User: A lysine on a helix of the Glr1229 protein offers a binder both a charged tip and a greasy stem. How do mutations in a 66-residue minibinder fare at the site around it?

Target: MTQPRRSFCPISCTLDLIGDRWTLLVIRDMMFLGKQRFEEFLESPEGISTNILANRLRLLDDLGLAEKQPYSNHSRRMNYQLTDKGKSLRPVLKAIIAWGLRHIAETQVPQSNLPDADDSAYHFKR

Starting binder: PPNYSLPQLNELIRETKAALVELLEADANDAGADGEADARFDAEFRALFNRNGRLYEQRARVRARQ

Expert: Every structure and binding verdict here is computed, not measured. That lysine is target Lys94, which meets binder Asp27 and Phe41. The binder's first helix lies along target Ile97, Ala98 and Leu101, while its second reaches target Phe32, Arg90 and Glu106. Each round mutates the incumbent, the best binder so far, and is judged against it.

User: Describe the change in predicted affinity from D27G with F41I.

Expert: Predicted affinity falls sharply, so the start remains the incumbent. Binder Asp27 forms a salt bridge with target Lys94, and Phe41 rests against target Phe32 and Lys94. The variant cannot be placed reliably; losing the charge, the ring or both may be responsible.

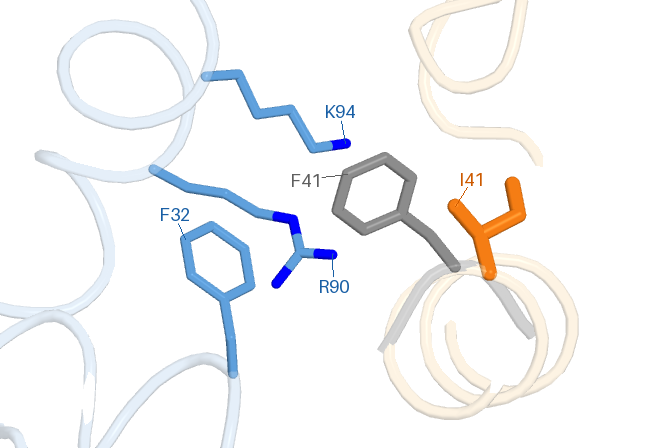
F41I overlaid on the earlier pose near target Phe32, Arg90 and Lys94, with the old side chain gray, the new orange and target residues blue. The close-ups each come from a single predicted structure, whose polar contacts are dashed; only those that persist from model to model count as bonds in the text.

User: Were the binder to carry F41V and Y56N, how would it fare?

Expert: Likely far worse than the incumbent, which stays. The second helix gives up both the Phe41 ring and Tyr56, which hydrogen-bonds to target Glu106. No dependable arrangement emerges, and neither mutation can be blamed alone.

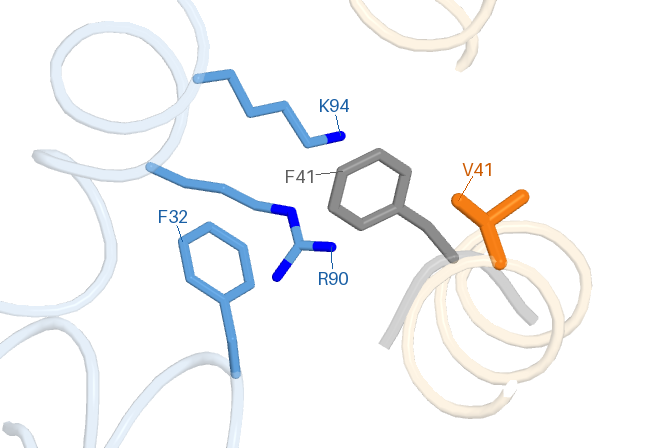
F41V overlaid on the earlier pose, beside target Phe32, Arg90 and Lys94.

User: Is the F45I, A60L variant a poorer binder?

Expert: No, it is predicted to be equivalent, and is not kept. Binder Phe45 nestles against target Phe32, Leu33 and Ile97, whereas Ile45 only grazes Arg90 and Lys94. Position 60 has no lasting contact either way. The binder shifts, and new first-helix contacts may offset lost second-helix packing.

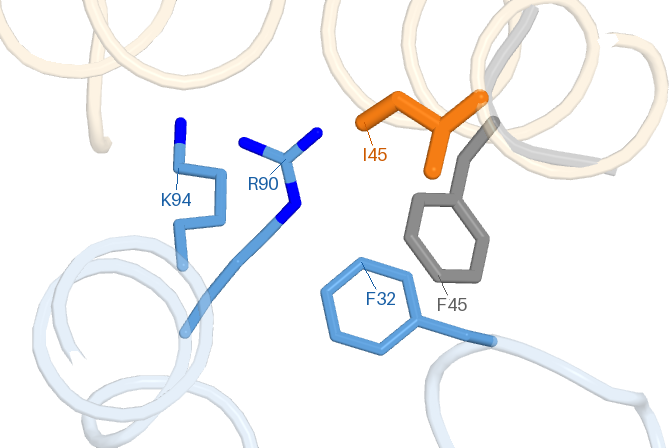
F45I near target Phe32, Arg90 and Lys94, with the old binder overlaid on the new pose.

User: Do I13E and A60L leave binding intact?

Expert: Yes, predicted binding is essentially untouched, and the incumbent stays. The binder shifts, with position 13 skimming target Gln108 instead of Glu106, and position 60 still makes no steady contact. Both seem peripheral.

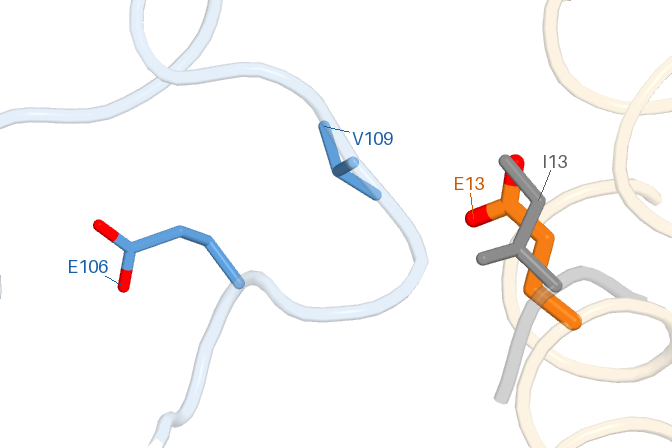
I13E with target Glu106 and Val109.

User: Would L20R and R46H strengthen the binder's grip?

Expert: No, the predicted grip weakens greatly, and both are dropped. In the incumbent, Leu20 brushes target Leu101 and Arg46 leans on target Leu33. A charge beside greasy Leu101 could be costly, but the variant has no trustworthy placement to confirm that.

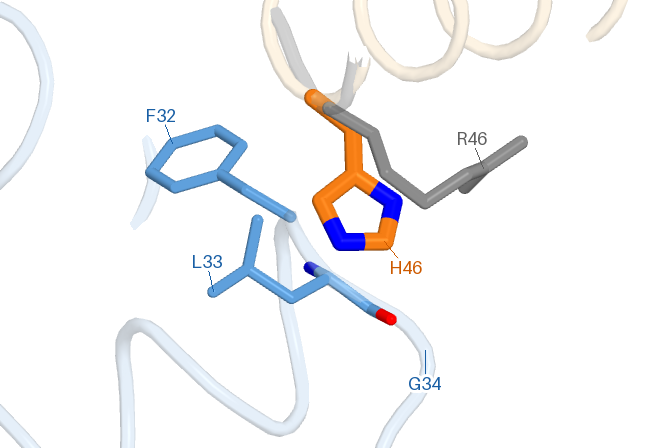
R46H overlaid on the earlier pose, by target Phe32, Leu33 and Gly34.

User: Would you expect F49N to destabilise the complex?

Expert: No, the complex is likely stabilised, and this variant becomes the incumbent. Phe49, on the binder's second helix, sits against target Arg28, Leu33 and Pro45. Asn49 instead hydrogen-bonds to the backbone of target Val109 and Pro110, and lies against Val109. A small amide plausibly suits this loop's exposed backbone. The binder shifts too, gaining first-helix contacts while its Phe45 leaves target Leu33 and Ile97.

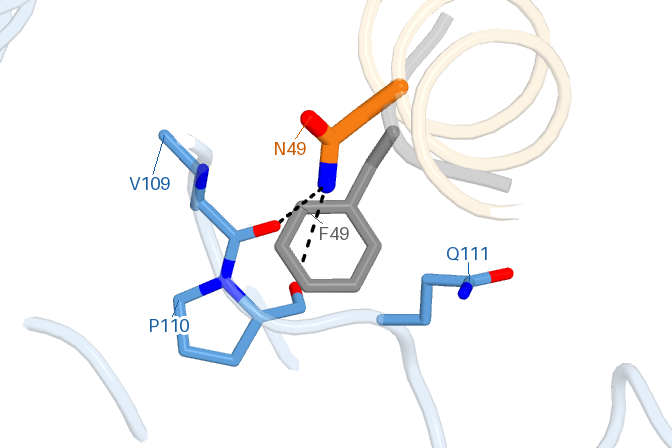
F49N by target Val109, Pro110 and Gln111, with the old binder overlaid on the new pose.

User: How does predicted affinity change with K17R and N50A?

Expert: It is predicted to rise, and both are carried forward. On the first helix, Lys17 hydrogen-bonds to the backbone of target Thr107. Arg17 keeps that bond, adds the backbones of target Leu101 and Ile104 and the Thr107 side chain, and lies along Leu101. Binder position 50 only skims target Gln111 before and after. Arginine's broad, donor-rich head is the likelier cause, though the pairing leaves that unproven.

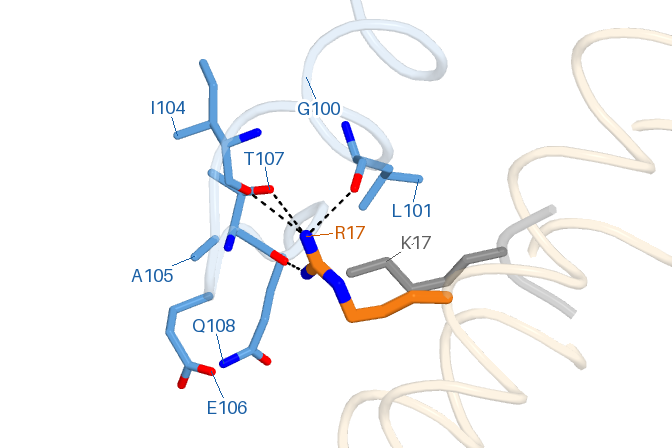
K17R among target Leu101, Ile104 and Thr107.

User: How would a binder carrying L48F and N49Y fare?

Expert: Likely far worse, so neither is kept. Binder position 48 swaps target Tyr122 and Phe124 for Leu101. Tyr49 abandons the loop hydrogen bonds for target Arg28, Leu33 and Pro45, the patch Phe49 occupies in the start. The binder sits differently, suggesting that a ring at 49 favors a poorer arrangement, although L48F may contribute.

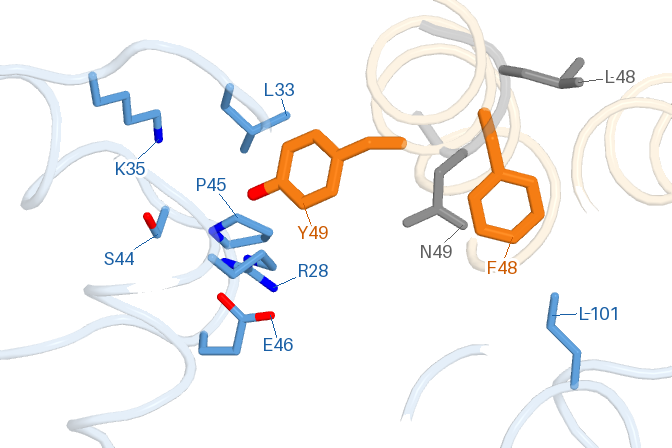
N49Y and L48F with target Arg28, Leu33, Pro45 and Leu101, the old binder overlaid on the new pose.

User: Is the L20M variant a poorer binder than the incumbent?

Expert: No, it is modelled as an equivalent one, and Leu20 stays. Either side chain reaches from the first helix to target Leu101, so these similarly sized hydrophobic residues appear interchangeable.

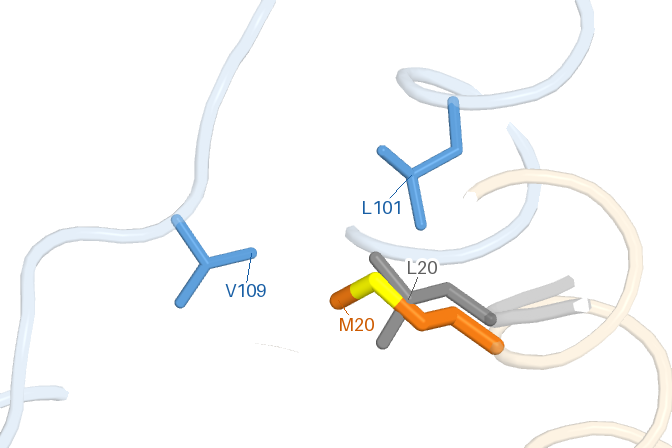
L20M beside target Leu101 and Val109.

User: Does F41I with E44M leave binding intact?

Expert: No, the pair impairs predicted binding and is dropped. Binder Phe41 presses on target Lys94, which Ile41 hardly reaches, and Met44 loses the faint contact of Glu44 with target Ala121 and Tyr122. Binder Asp42 gains a salt bridge to Lys94, but Asp38 loses its bridge to target Arg90. Thinner packing at 41 is a plausible cause.

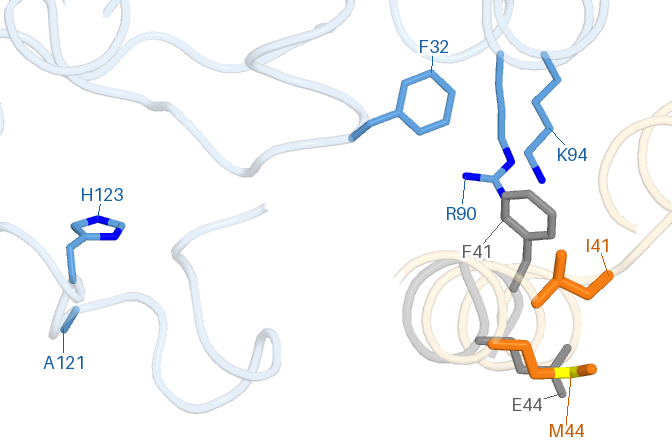
F41I and E44M with target Phe32, Arg90, Lys94 and Ala121.

User: Would E25D and D38Y tighten the grip?

Expert: No, the computed grip weakens, and the incumbent stands. Binder Asp25 keeps the salt bridge to target Arg102 but lacks the longer glutamate's packing against Ala98. Binder Tyr38 still lies against target Arg90, without aspartate's salt bridge or backbone hydrogen bond. Either loss could matter.

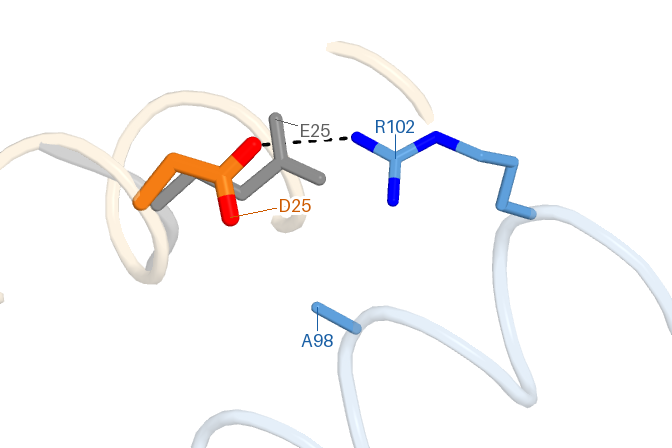
E25D with target Ala98 and Arg102.

User: Should D27T and A43R be expected to destabilise the complex?

Expert: No, they likely stabilise it, and both join the incumbent. On the first helix, Thr27 replaces the salt bridge to target Lys94 with hydrogen bonds from its side chain and backbone. Binder Arg43 has no steady partner, where alanine grazes target Ala121. Binder Phe41 also regains target Phe32, so a snugger fit around Lys94 may explain the gain, though neither mutation is isolated.

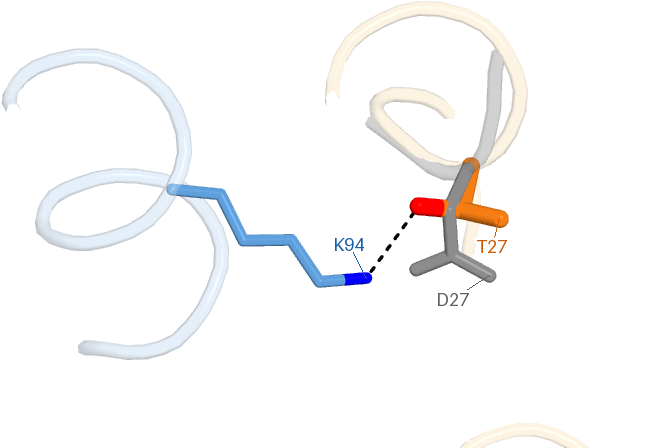
D27T beside target Lys94.

User: With F41W and Y56A, how would the binder compare?

Expert: Likely worse, and both are set aside. Binder Trp41 keeps target Phe32 and Lys94 and adds Arg90, while Ala56 loses most of tyrosine's contact with target Gln108. Salt bridges form elsewhere, but binder Asp38 lets go of Arg90 and Thr27 loses its side-chain bond to Lys94. The larger ring may crowd its neighbours.

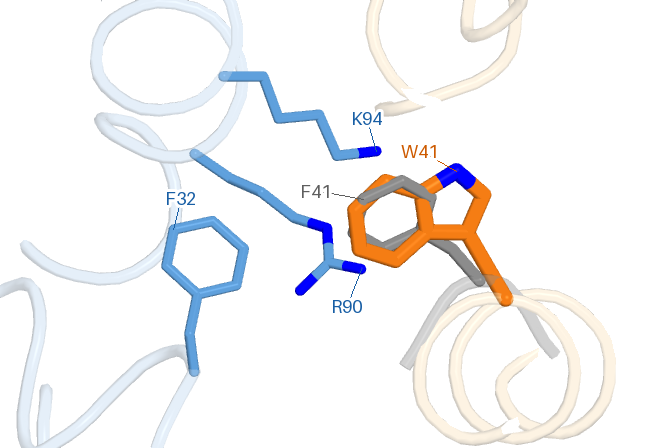
F41W among target Phe32, Arg90 and Lys94.

User: Do R17I and R59Y make a poorer binder?

Expert: Yes, a far poorer one by prediction, so the incumbent stays. Binder Ile17 still touches target Leu101, but its side chain cannot supply arginine's hydrogen bonds. Binder Tyr59 forfeits the salt bridge to target Glu106 and finds no replacement. Both losses probably loosen the hold on the same loop.

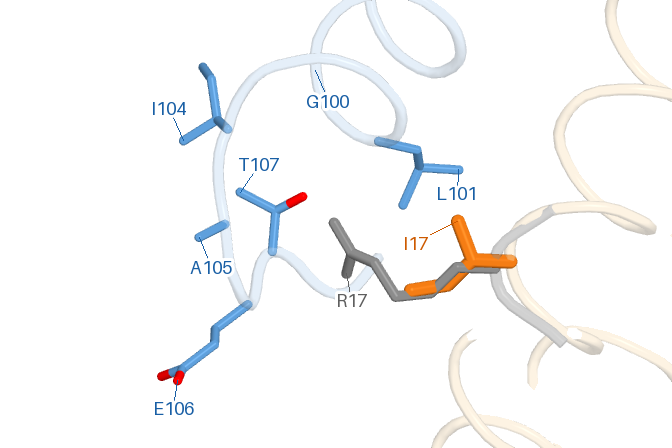
R17I near target Leu101, Ile104, Glu106 and Thr107.

User: Does F45I alone leave binding intact?

Expert: No, it severely impairs predicted binding and is rejected. Binder Phe45 now rests on target Val109; Ile45 has no steady contact, and binder Phe41 loses target Phe32. The same mutation is tolerated alongside A60L in the starting design, so the ring's value seems to depend on how the binder sits.

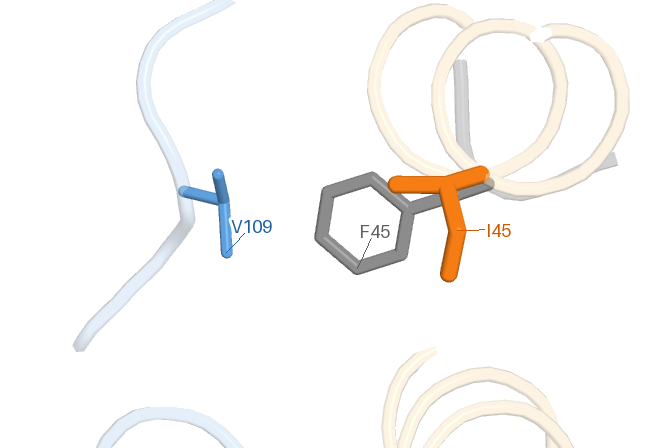
F45I beside target Val109.

User: Would F41H and L48I strengthen the hold on the target?

Expert: No, the modelled hold weakens, and neither is kept. Binder Ile48 preserves leucine's packing with target Tyr122, but His41 only brushes target Arg90 and Lys94, giving up phenylalanine's close fit against Phe32 and Lys94. The smaller, more polar ring is the likelier culprit.

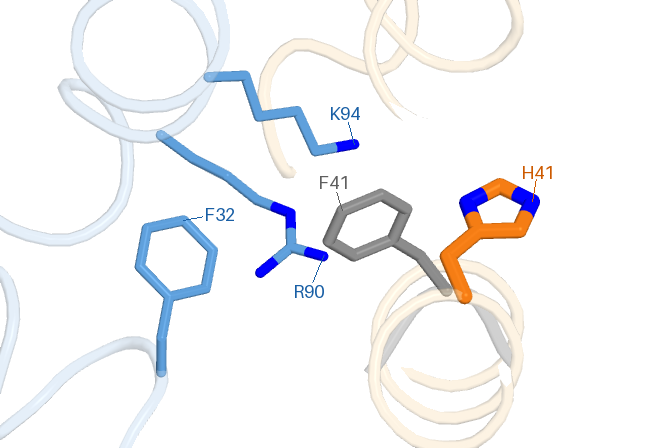
F41H with target Phe32, Arg90 and Lys94.

User: Would you expect L24F to destabilise the complex?

Expert: Yes, it is likely destabilised, so Leu24 stays. This first-helix leucine fits against target Lys94, Ile97 and Ala98. Phenylalanine trades Ala98 for target Phe32, and binder Leu20 loses target Leu101, suggesting that the extra bulk disturbs the helix's seating.

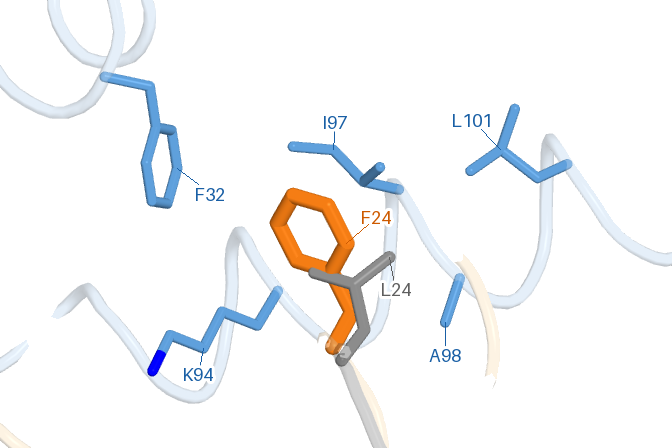
L24F among target Phe32, Lys94, Ile97, Ala98 and Leu101.

User: Describe what F45Q and A50G do to predicted affinity.

Expert: Predicted affinity falls steeply, and both are dropped. Binder Gln45 leaves target Val109 and merely grazes Phe32. The Gly50 backbone gains a hydrogen bond to target Gln111, which alanine only skims, but binder Asn49 loses its bonds to target Val109, Pro110 and Gln111. The missing ring, glycine's flexibility or both may unseat it.

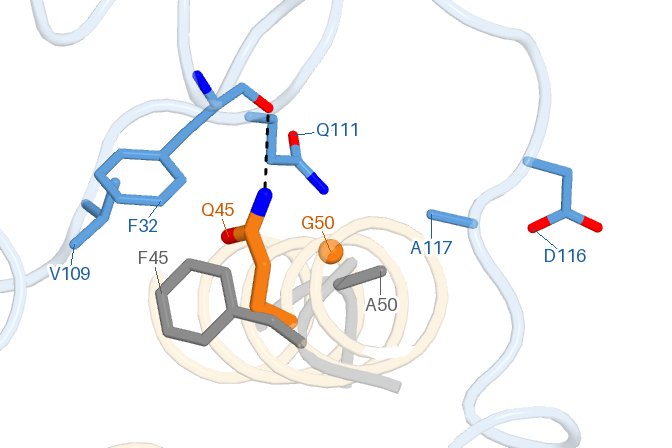
A50G and F45Q with target Phe32, Val109, Gln111 and Asp116.

User: Which design is best overall?

Expert: The one carrying K17R, D27T, A43R, F49N and N50A. It is predicted to bind far better than the start, with a confidently modelled interface.

Final binder: PPNYSLPQLNELIRETRAALVELLEATANDAGADGEADARFDREFRALNARNGRLYEQRARVRARQ

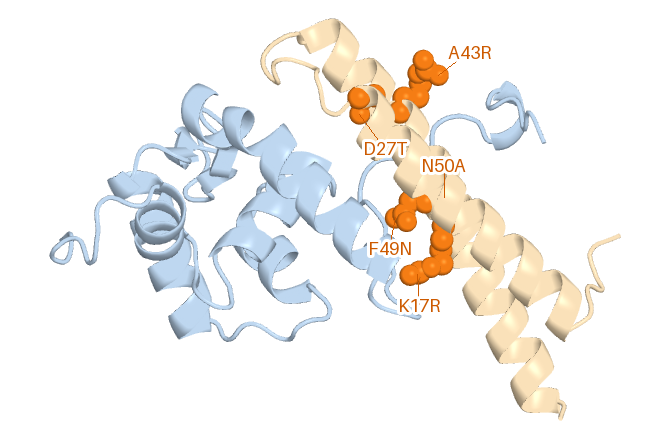
The whole final complex, with the target pale blue, the binder pale orange and side chains that differ from the start as orange spheres.

User: What does this target want from a binder?

Expert: The predictions favor hydrogen bonds to the backbone of the target's loop from Ile104 to Gln111, supplied by arginine at binder position 17 and asparagine at 49. Only the asparagine's benefit is seen in isolation.

They also favor closely sized hydrophobic residues on the binder: leucine or methionine at 20 against target Leu101, leucine at 24 against Lys94, Ile97 and Ala98, phenylalanine at 41 against Phe32 and Lys94, and phenylalanine at 45 against Val109. Around that core, binder Thr27 hydrogen-bonds to target Lys94, and opposite charges pair up: binder Asp38 and Asp42 with target Arg90, binder Glu25 with target Arg102, and binder Arg59 with target Glu106.

The predictions disfavor an aromatic ring at binder position 24 or 49, and replacing Phe45 once it rests on the loop. Every replacement of Phe41 also fares worse, as do a charge at 20 and the removal of Arg17, Asp38 or Arg59, though each comes with a second mutation that may share the blame.